Engineer: The target is an MmcQ/YjbR family DNA-binding protein from Steroidobacter, possibly one domain of it: MSRKPSADKVRTRVAAIVERLPEAKAVRSGEHLSLEVRQRRFGWFLADHHGDGRLALSCKAPPLLVGQLQQLVPEQFHLPKYVASKGWIGLWLDVPKVDWDQVEICLVEAYRMAAPKTLAAQLSG

The starting nanobody, numbered sequentially rather than by an antibody scheme, is: EVQLVESGGGLVQAGESLRLSCAASGSIADAKYLGWYRQPPGKQREGVAAIVFGDLPLYAESVKGRFAISKANAKNTVYLQMNSLRPEDTAVYYCKVLLGNDSYWGQGTQVTVSS

Backbone model:
Amino acid sequence: MSRKPSADKVRTRVAAIVERLPEAKAVRSGEHLSLEVRQRRFGWFLADHHGDGRLALSCKAPPLLVGQLQQLVPEQFHLPKYVASKGWIGLWLDVPKVDWDQVEICLVEAYRMAAPKTLAAQLSG
Amino acid sequence: EVQLVESGGGLVQAGESLRLSCAASGSIADAKYLGWYRQPPGKQREGVAAIVFGDLPLYAESVKGRFAISKANAKNTVYLQMNSLRPEDTAVYYCKVLLGNDSYWGQGTQVTVSS
Repeated sequence: MSRKPSADKVRTRVAAIVERLPEAKAVRSGEHLSLEVRQRRFGWFLADHHGDGRLALSCKAPPLLVGQLQQLVPEQFHLPKYVASKGWIGLWLDVPKVDWDQVEICLVEAYRMAAPKTLAAQLSG
Repeated sequence: EVQLVESGGGLVQAGESLRLSCAASGSIADAKYLGWYRQPPGKQREGVAAIVFGDLPLYAESVKGRFAISKANAKNTVYLQMNSLRPEDTAVYYCKVLLGNDSYWGQGTQVTVSS
């Protein structure tokens, strides 16, 4: 029995989280999803990106926090090439125990960084 | 300018518990990062646990399941509950807070775990 999740199932779950956010869209791009609010990208779902055979989320995060997340929990967080210094963090979505509450919190934070403040204010808490 | 003061360190035996506190002189409600580092004797400082994005706790693998981070915004205080302590948890423990583009560190509190 395969222990890796299906790309289709993971993609669908990411899209479901994003599409509950005010005016957010998960736009299919090949096997990937572009995660956007009002034409501003705040994340990607990536499947087999550049042939890596992995499933990952890449999303906005405060630039000073990116390295700290990776250093603290390297089994979950990774530094995407070329964009980590610009405030993007990677999350592996093909590990045995993905914490989907953690994934959702990271997506909501990325959304807050991209969305107009009036839209972000519609979120609970 | 925020000052951080750790307390609650001490000498304990393996298997016992300690609770560390980090009192901030100002509000931590908007902190991007509230966390604990430790420096074992003769080793580099390493991350232990953090609350990020206001409410997401994260843990180093070596302490997961034994340590719990929490905060009380009304008291401007971050806590680290350390259960099932081991000799390798011996270190100076430091509180770190990231507010805006500034990071702040406490002076540290010694935790010593004897076998």

Analyst: All structures and effects here are computed, not measured, with each effect resting on a model's assessment of the predicted interface.

Engineer: What does L to F at position 98 of the binder do?

Analyst: Predicted affinity stays about the same. L98 in CDR3 rests against target L64, and the larger ring also reaches L65 and Q68. The wider contact brings no evident benefit, so the starting design remains the reference, the best so far.

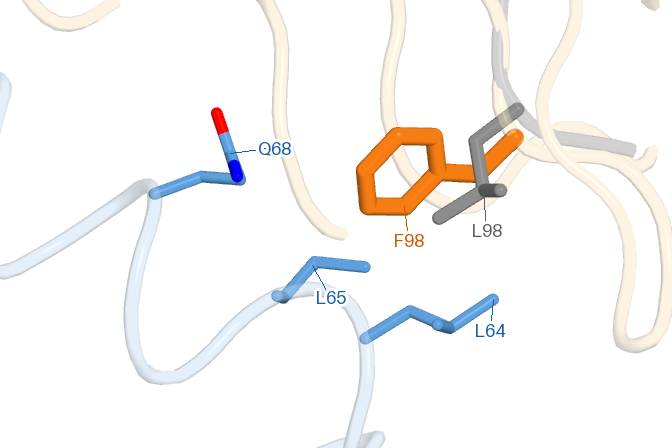
L to F at position 98 beside target L64, L65 and Q68, with the old side chain gray, the new one orange and target residues blue. Dashes in these pictures mark polar contacts in a single prediction; a bond that most other predictions lack is treated as absent in the text.

Engineer: And Y to F at position 59, in CDR2?

Analyst: The design ranks level with the reference and is not kept. Either ring only grazes target L72 and V73, so the hydroxyl seems dispensable. Elsewhere, binder K96 gains a hydrogen bond to target Q68.

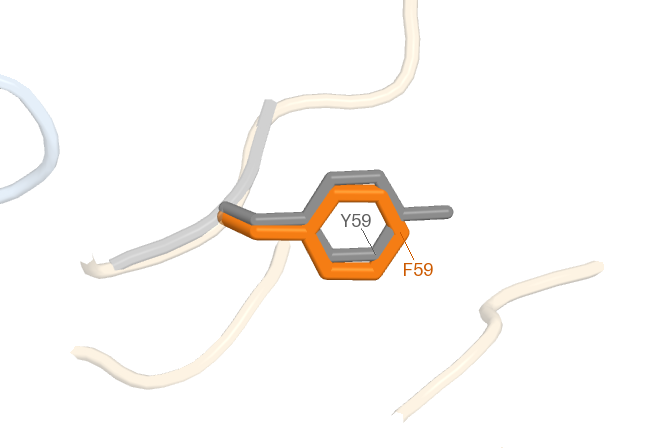
Y to F at position 59, with no target residue close enough to draw.

Engineer: What about F to Y at position 53?

Analyst: This is a better predicted binder and becomes the reference. Both rings sit in CDR2 against target P62, L65, I105, C106 and E109. A hydroxyl may suit the polar edge of this largely hydrophobic patch, though the contacts don't establish that. Binder K96 again bonds to target Q68, but that brought no gain in the previous design.

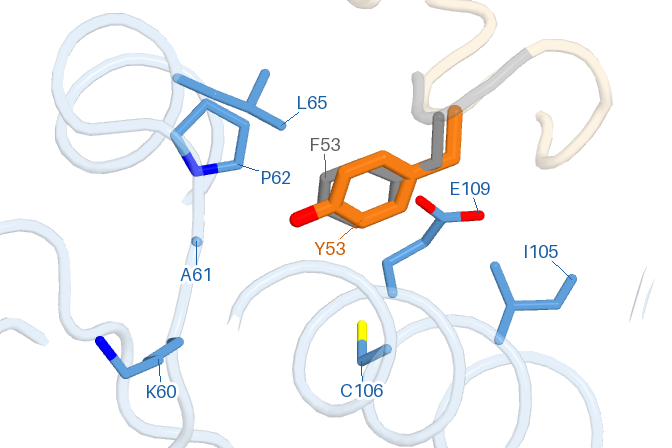
F to Y at position 53, among target residues including P62, L65, I105 and E109.

Engineer: How does L to I at position 56 fare?

Analyst: Predicted affinity decreases sharply, so L56 stays. It lies against target Q102 and I105, whereas isoleucine touches I105 and E109, and binder V52 loses its contact with target L69. Branching nearer the backbone may disturb the way CDR2 settles, even though the side chain's size is unchanged.

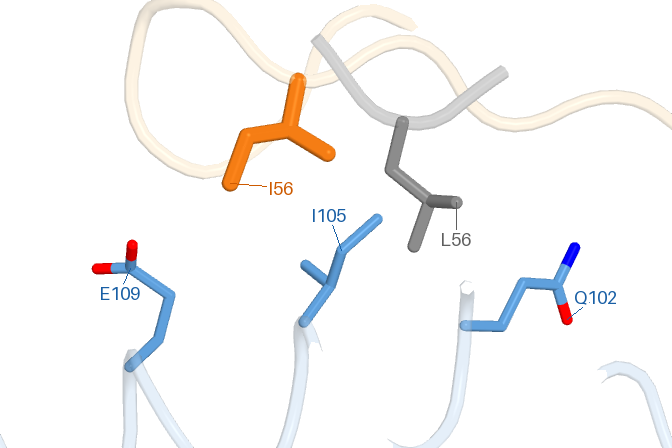
L to I at position 56, with target Q102, I105 and E109.

Engineer: What happens with K to I at position 32, in CDR1?

Analyst: The design is more likely to bind, by the model, and is the new reference. In the previous one, K32 forms a salt bridge with target E109; isoleucine instead leans on target P62. Binder K96 also stops packing against target Q68. Nonpolar contact with the proline may be worth more than a salt bridge that has to compete with water.

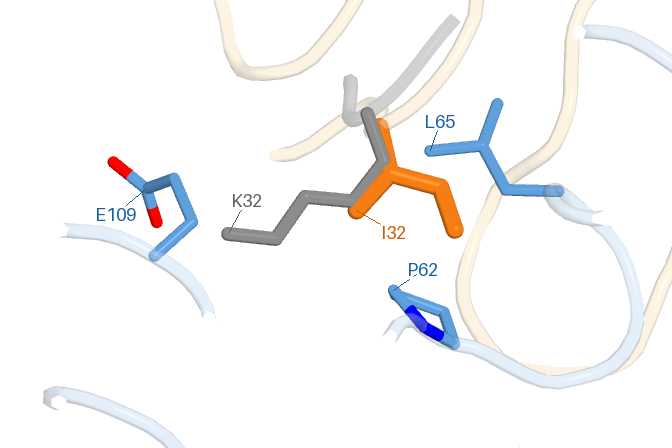
K to I at position 32, with target P62, L65 and E109.

Engineer: And D to N at position 102 of the binder?

Analyst: It ranks about the same and is left out. Both residues, in CDR3, only brush target L64, so the negative charge appears to matter little.

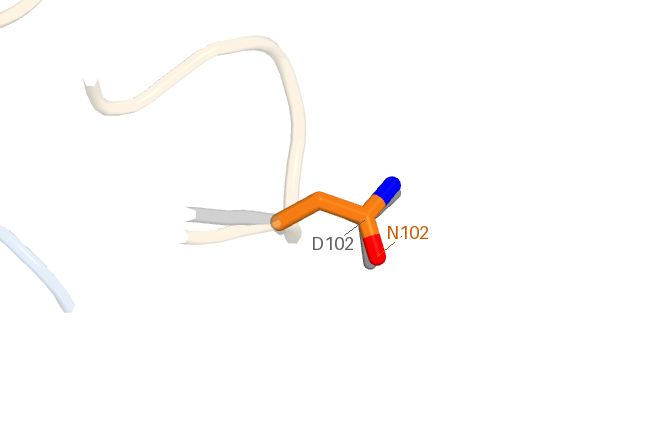
D to N at position 102, with no target residue near enough to show.

Engineer: What does Y to L at position 33 do?

Analyst: Predicted affinity is essentially unchanged, and Y33 stays. Leucine keeps this CDR1 position's contacts with target L65 and Q68, which suggests that nonpolar bulk is enough without a ring or hydroxyl.

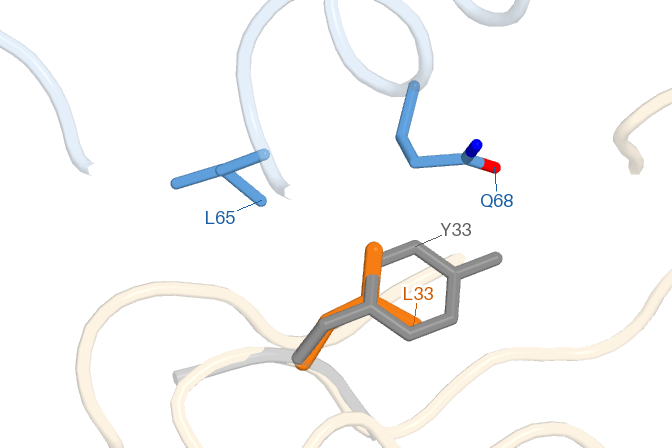
Y to L at position 33, beside target L65 and Q68.

Engineer: How about D to R at position 55, in CDR2?

Analyst: Predicted affinity increases, and this design takes over as the reference. D55 has no consistent contact with the target. Arginine lies along target I105 and forms a salt bridge with E109. Its long stem and positive tip plausibly suit a hydrophobic residue next to an acidic one, enough to outweigh the like charge of target R112 nearby.

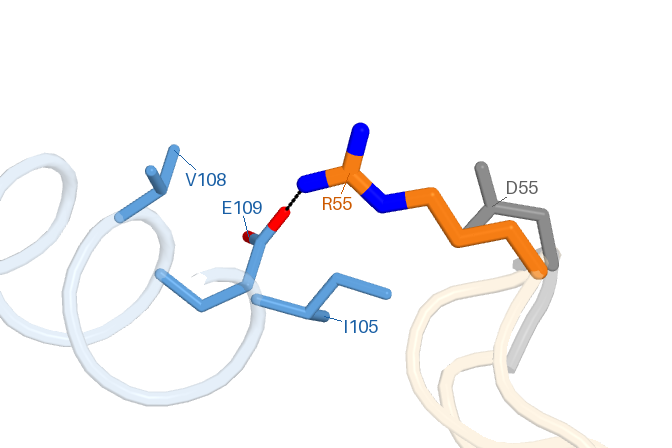
D to R at position 55, with target I105, V108 and E109.

Engineer: And A to G at position 50?

Analyst: That is a poorer predicted binder, so A50 remains. Either residue makes only glancing contact with target L72, and binder L58 actually gains contact with target V73. The contacts don't explain the drop; glycine may loosen the base of CDR2.

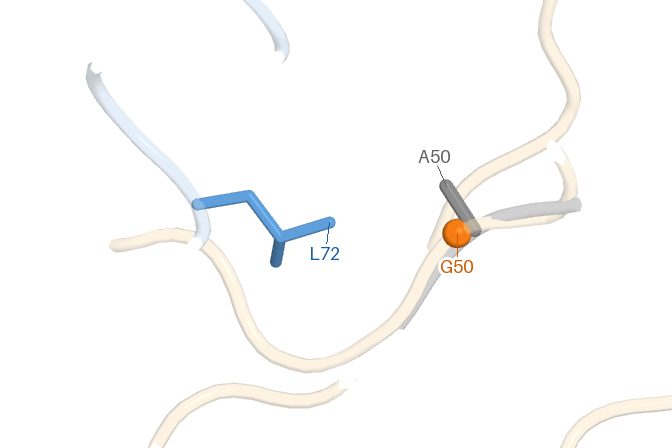
A to G at position 50, near target L72.

Engineer: What comes of Y to S at position 53?

Analyst: The design is far less likely to bind, by the model, and is discarded. In the reference, Y53 covers target P62, L65 and E109, while serine scarcely reaches E109. A hydroxyl apparently cannot stand in for the ring that fills this space.

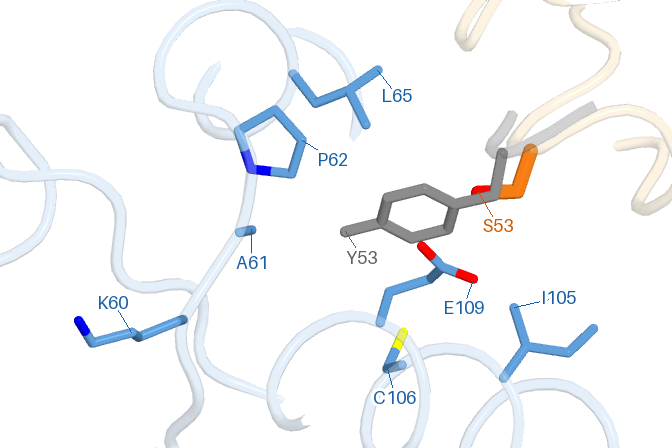
Y to S at position 53, with target residues including P62, L65 and E109.

Engineer: And Y to L at position 53?

Analyst: It ranks lower, though the drop is smaller than with serine, and Y53 is retained. Leucine still meets target P62, L65 and E109, and binder L58 picks up target V73. Hydrophobic bulk seems to do part of the job, with tyrosine's broad, polar-tipped ring fitting better.

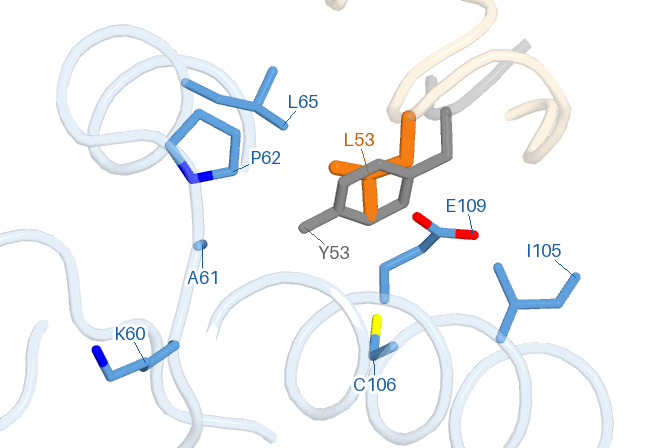
Y to L at position 53, with target residues including P62, L65 and E109.

Engineer: What about N to Q at position 101, in CDR3?

Analyst: Predicted affinity holds steady, as does the reference. Both amides just skim target L64, so the extra length finds nothing new.

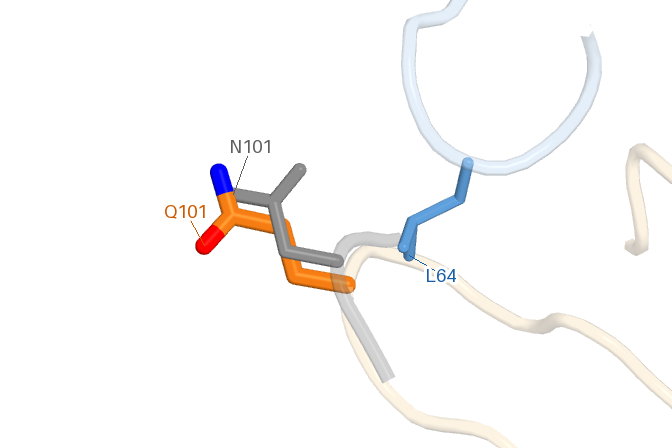
N to Q at position 101, near target L64.

Engineer: How does R to W at position 55 turn out?

Analyst: It is a much poorer predicted binder, and R55 stays. Arginine contacts target I105 and pairs with E109, but with tryptophan the model cannot place the binder reliably, so its contacts are uncertain. Lost charge pairing and a bulky, rigid ring could both contribute.

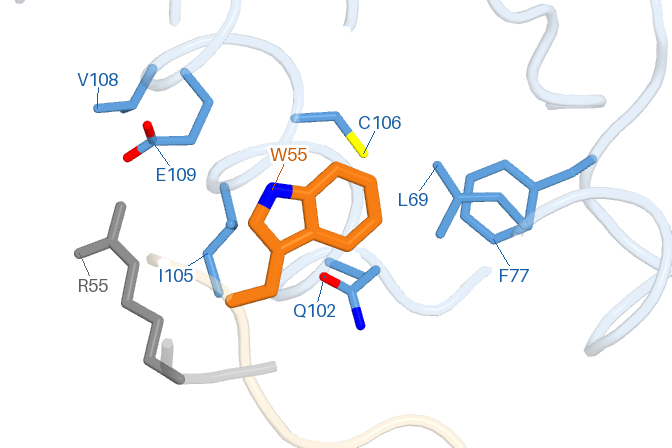
R to W at position 55, with target residues including I105, V108 and E109.

Engineer: And V to M at position 52, in CDR2?

Analyst: Predicted affinity decreases, so the substitution is dropped. Both side chains touch target L65 and L69, leaving the cause unclear. Compact valine may fit between these leucines better than a long, flexible methionine.

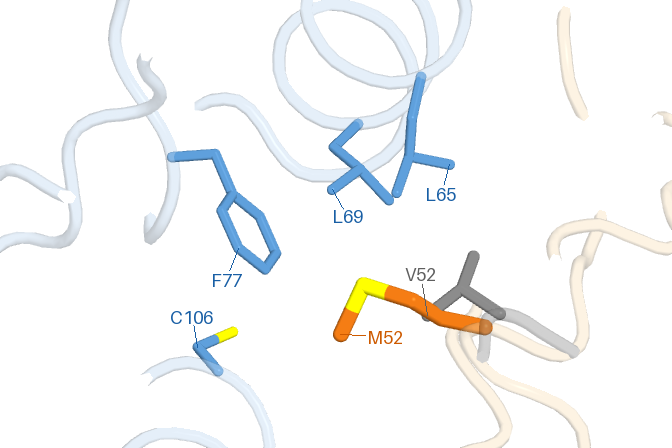
V to M at position 52, with target L65, L69, F77 and C106.

Engineer: What does D to F at position 102 of the binder do?

Analyst: The design is about as likely to bind, by the model, and the reference stands. Like aspartate and asparagine, phenylalanine hardly reaches target L64. This position seems too peripheral for its chemistry to count.

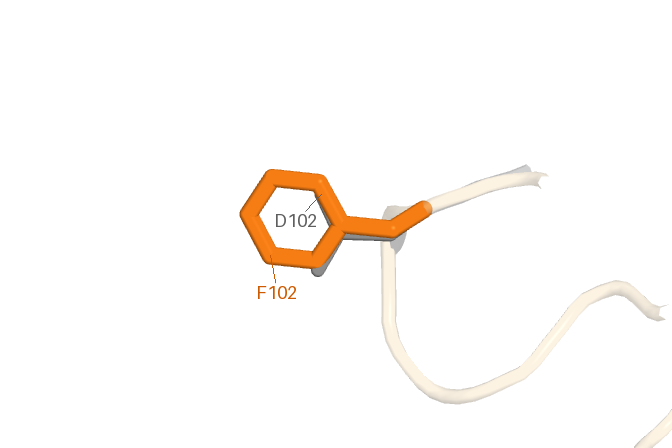
D to F at position 102, with no target residue close enough to draw.

Engineer: And Y to L at position 33, now that the reference carries R55?

Analyst: Once more it ranks about the same and is not adopted. Both residues contact target L65 and Q68, so the tolerance holds in this background too.

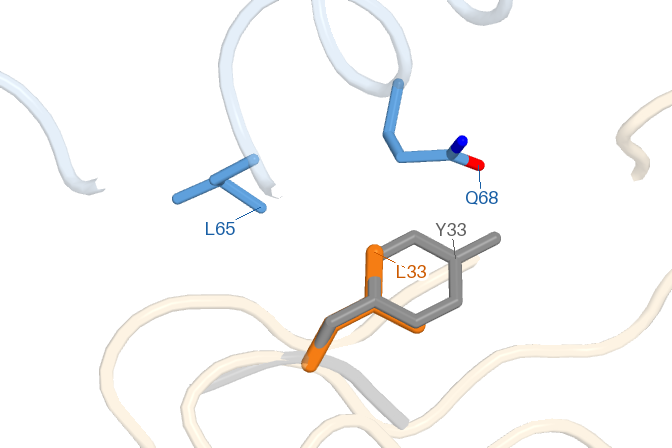
Y to L at position 33, with target L65 and Q68.

Engineer: How about S to E at position 103, in CDR3?

Analyst: There is no real change in predicted affinity, and S103 remains. Neither residue keeps any regular contact with the target, so the added charge appears to have no partner there.

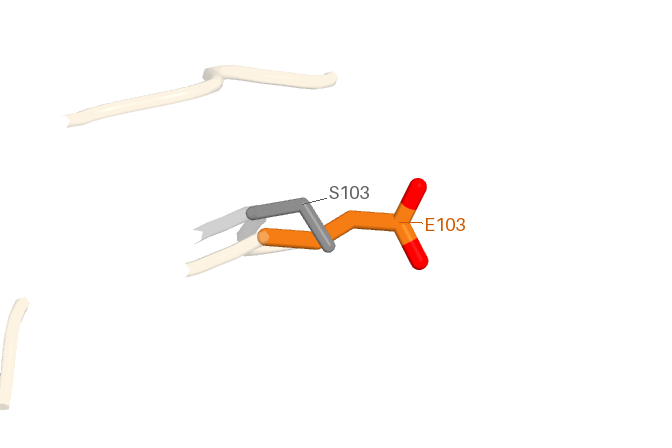
S to E at position 103, with no target residue near enough to show.

Engineer: What happens with L to N at position 58, in CDR2?

Analyst: It ranks far lower and is not kept. L58 rests on target F77, whereas asparagine touches V73 and hydrogen-bonds to target Q102. Binder K64 gains a salt bridge with target E75, but binder R55 loses its bridge to E109 and moves away from R112. The new polar contacts apparently cannot make up for the lost hydrophobic contact and R55 pairing.

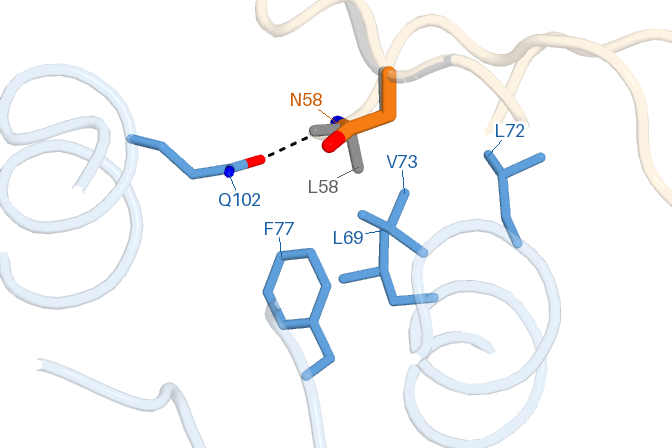
L to N at position 58, with target L69, L72, V73, F77 and Q102.

Engineer: Which design is best overall?

Analyst: The one with K to I at position 32, F to Y at position 53 and D to R at position 55. It is a far better predicted binder than the start, with a confidently modelled interface: EVQLVESGGGLVQAGESLRLSCAASGSIADAIYLGWYRQPPGKQREGVAAIVYGRLPLYAESVKGRFAISKANAKNTVYLQMNSLRPEDTAVYYCKVLLGNDSYWGQGTQVTVSS

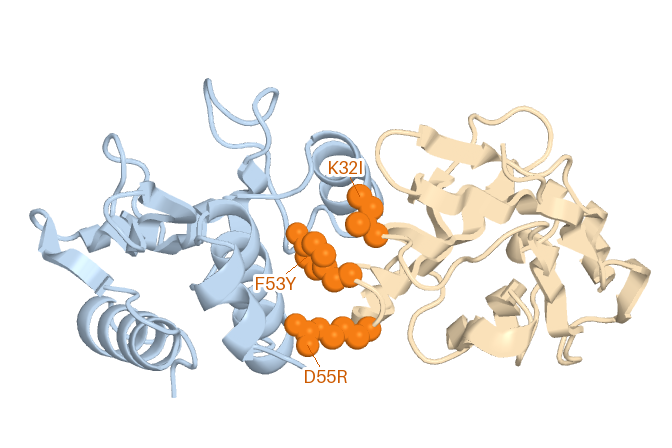
The final complex, with the target pale blue, the binder pale orange and the side chains that differ from the start as orange spheres.

Engineer: So what does this target want from a binder?

Analyst: The predictions favor a closely fitted, mostly hydrophobic CDR2. That means tyrosine at 53 over target P62, L65 and E109, compact valine at 52 against L65 and L69, leucine at 56 against Q102 and I105, and leucine at 58 on F77. Arginine at 55 adds contact with target I105 and a positive charge for E109.

In CDR1, they favor nonpolar isoleucine at 32 beside target P62, while 33 accepts tyrosine or leucine. Binder Y37 and K96 hydrogen-bond to target Q68 in the final model, though neither is varied. Position 98 takes leucine or phenylalanine against target L64, and the substitutions at 59 and 101 to 103 make little difference.

The predictions argue most strongly against serine at 53, tryptophan at 55, isoleucine at 56 and asparagine at 58, and also against glycine at 50, methionine at 52 and leucine at 53. Shape appears to matter as much as hydrophobicity, and an extra contact does not by itself raise predicted affinity.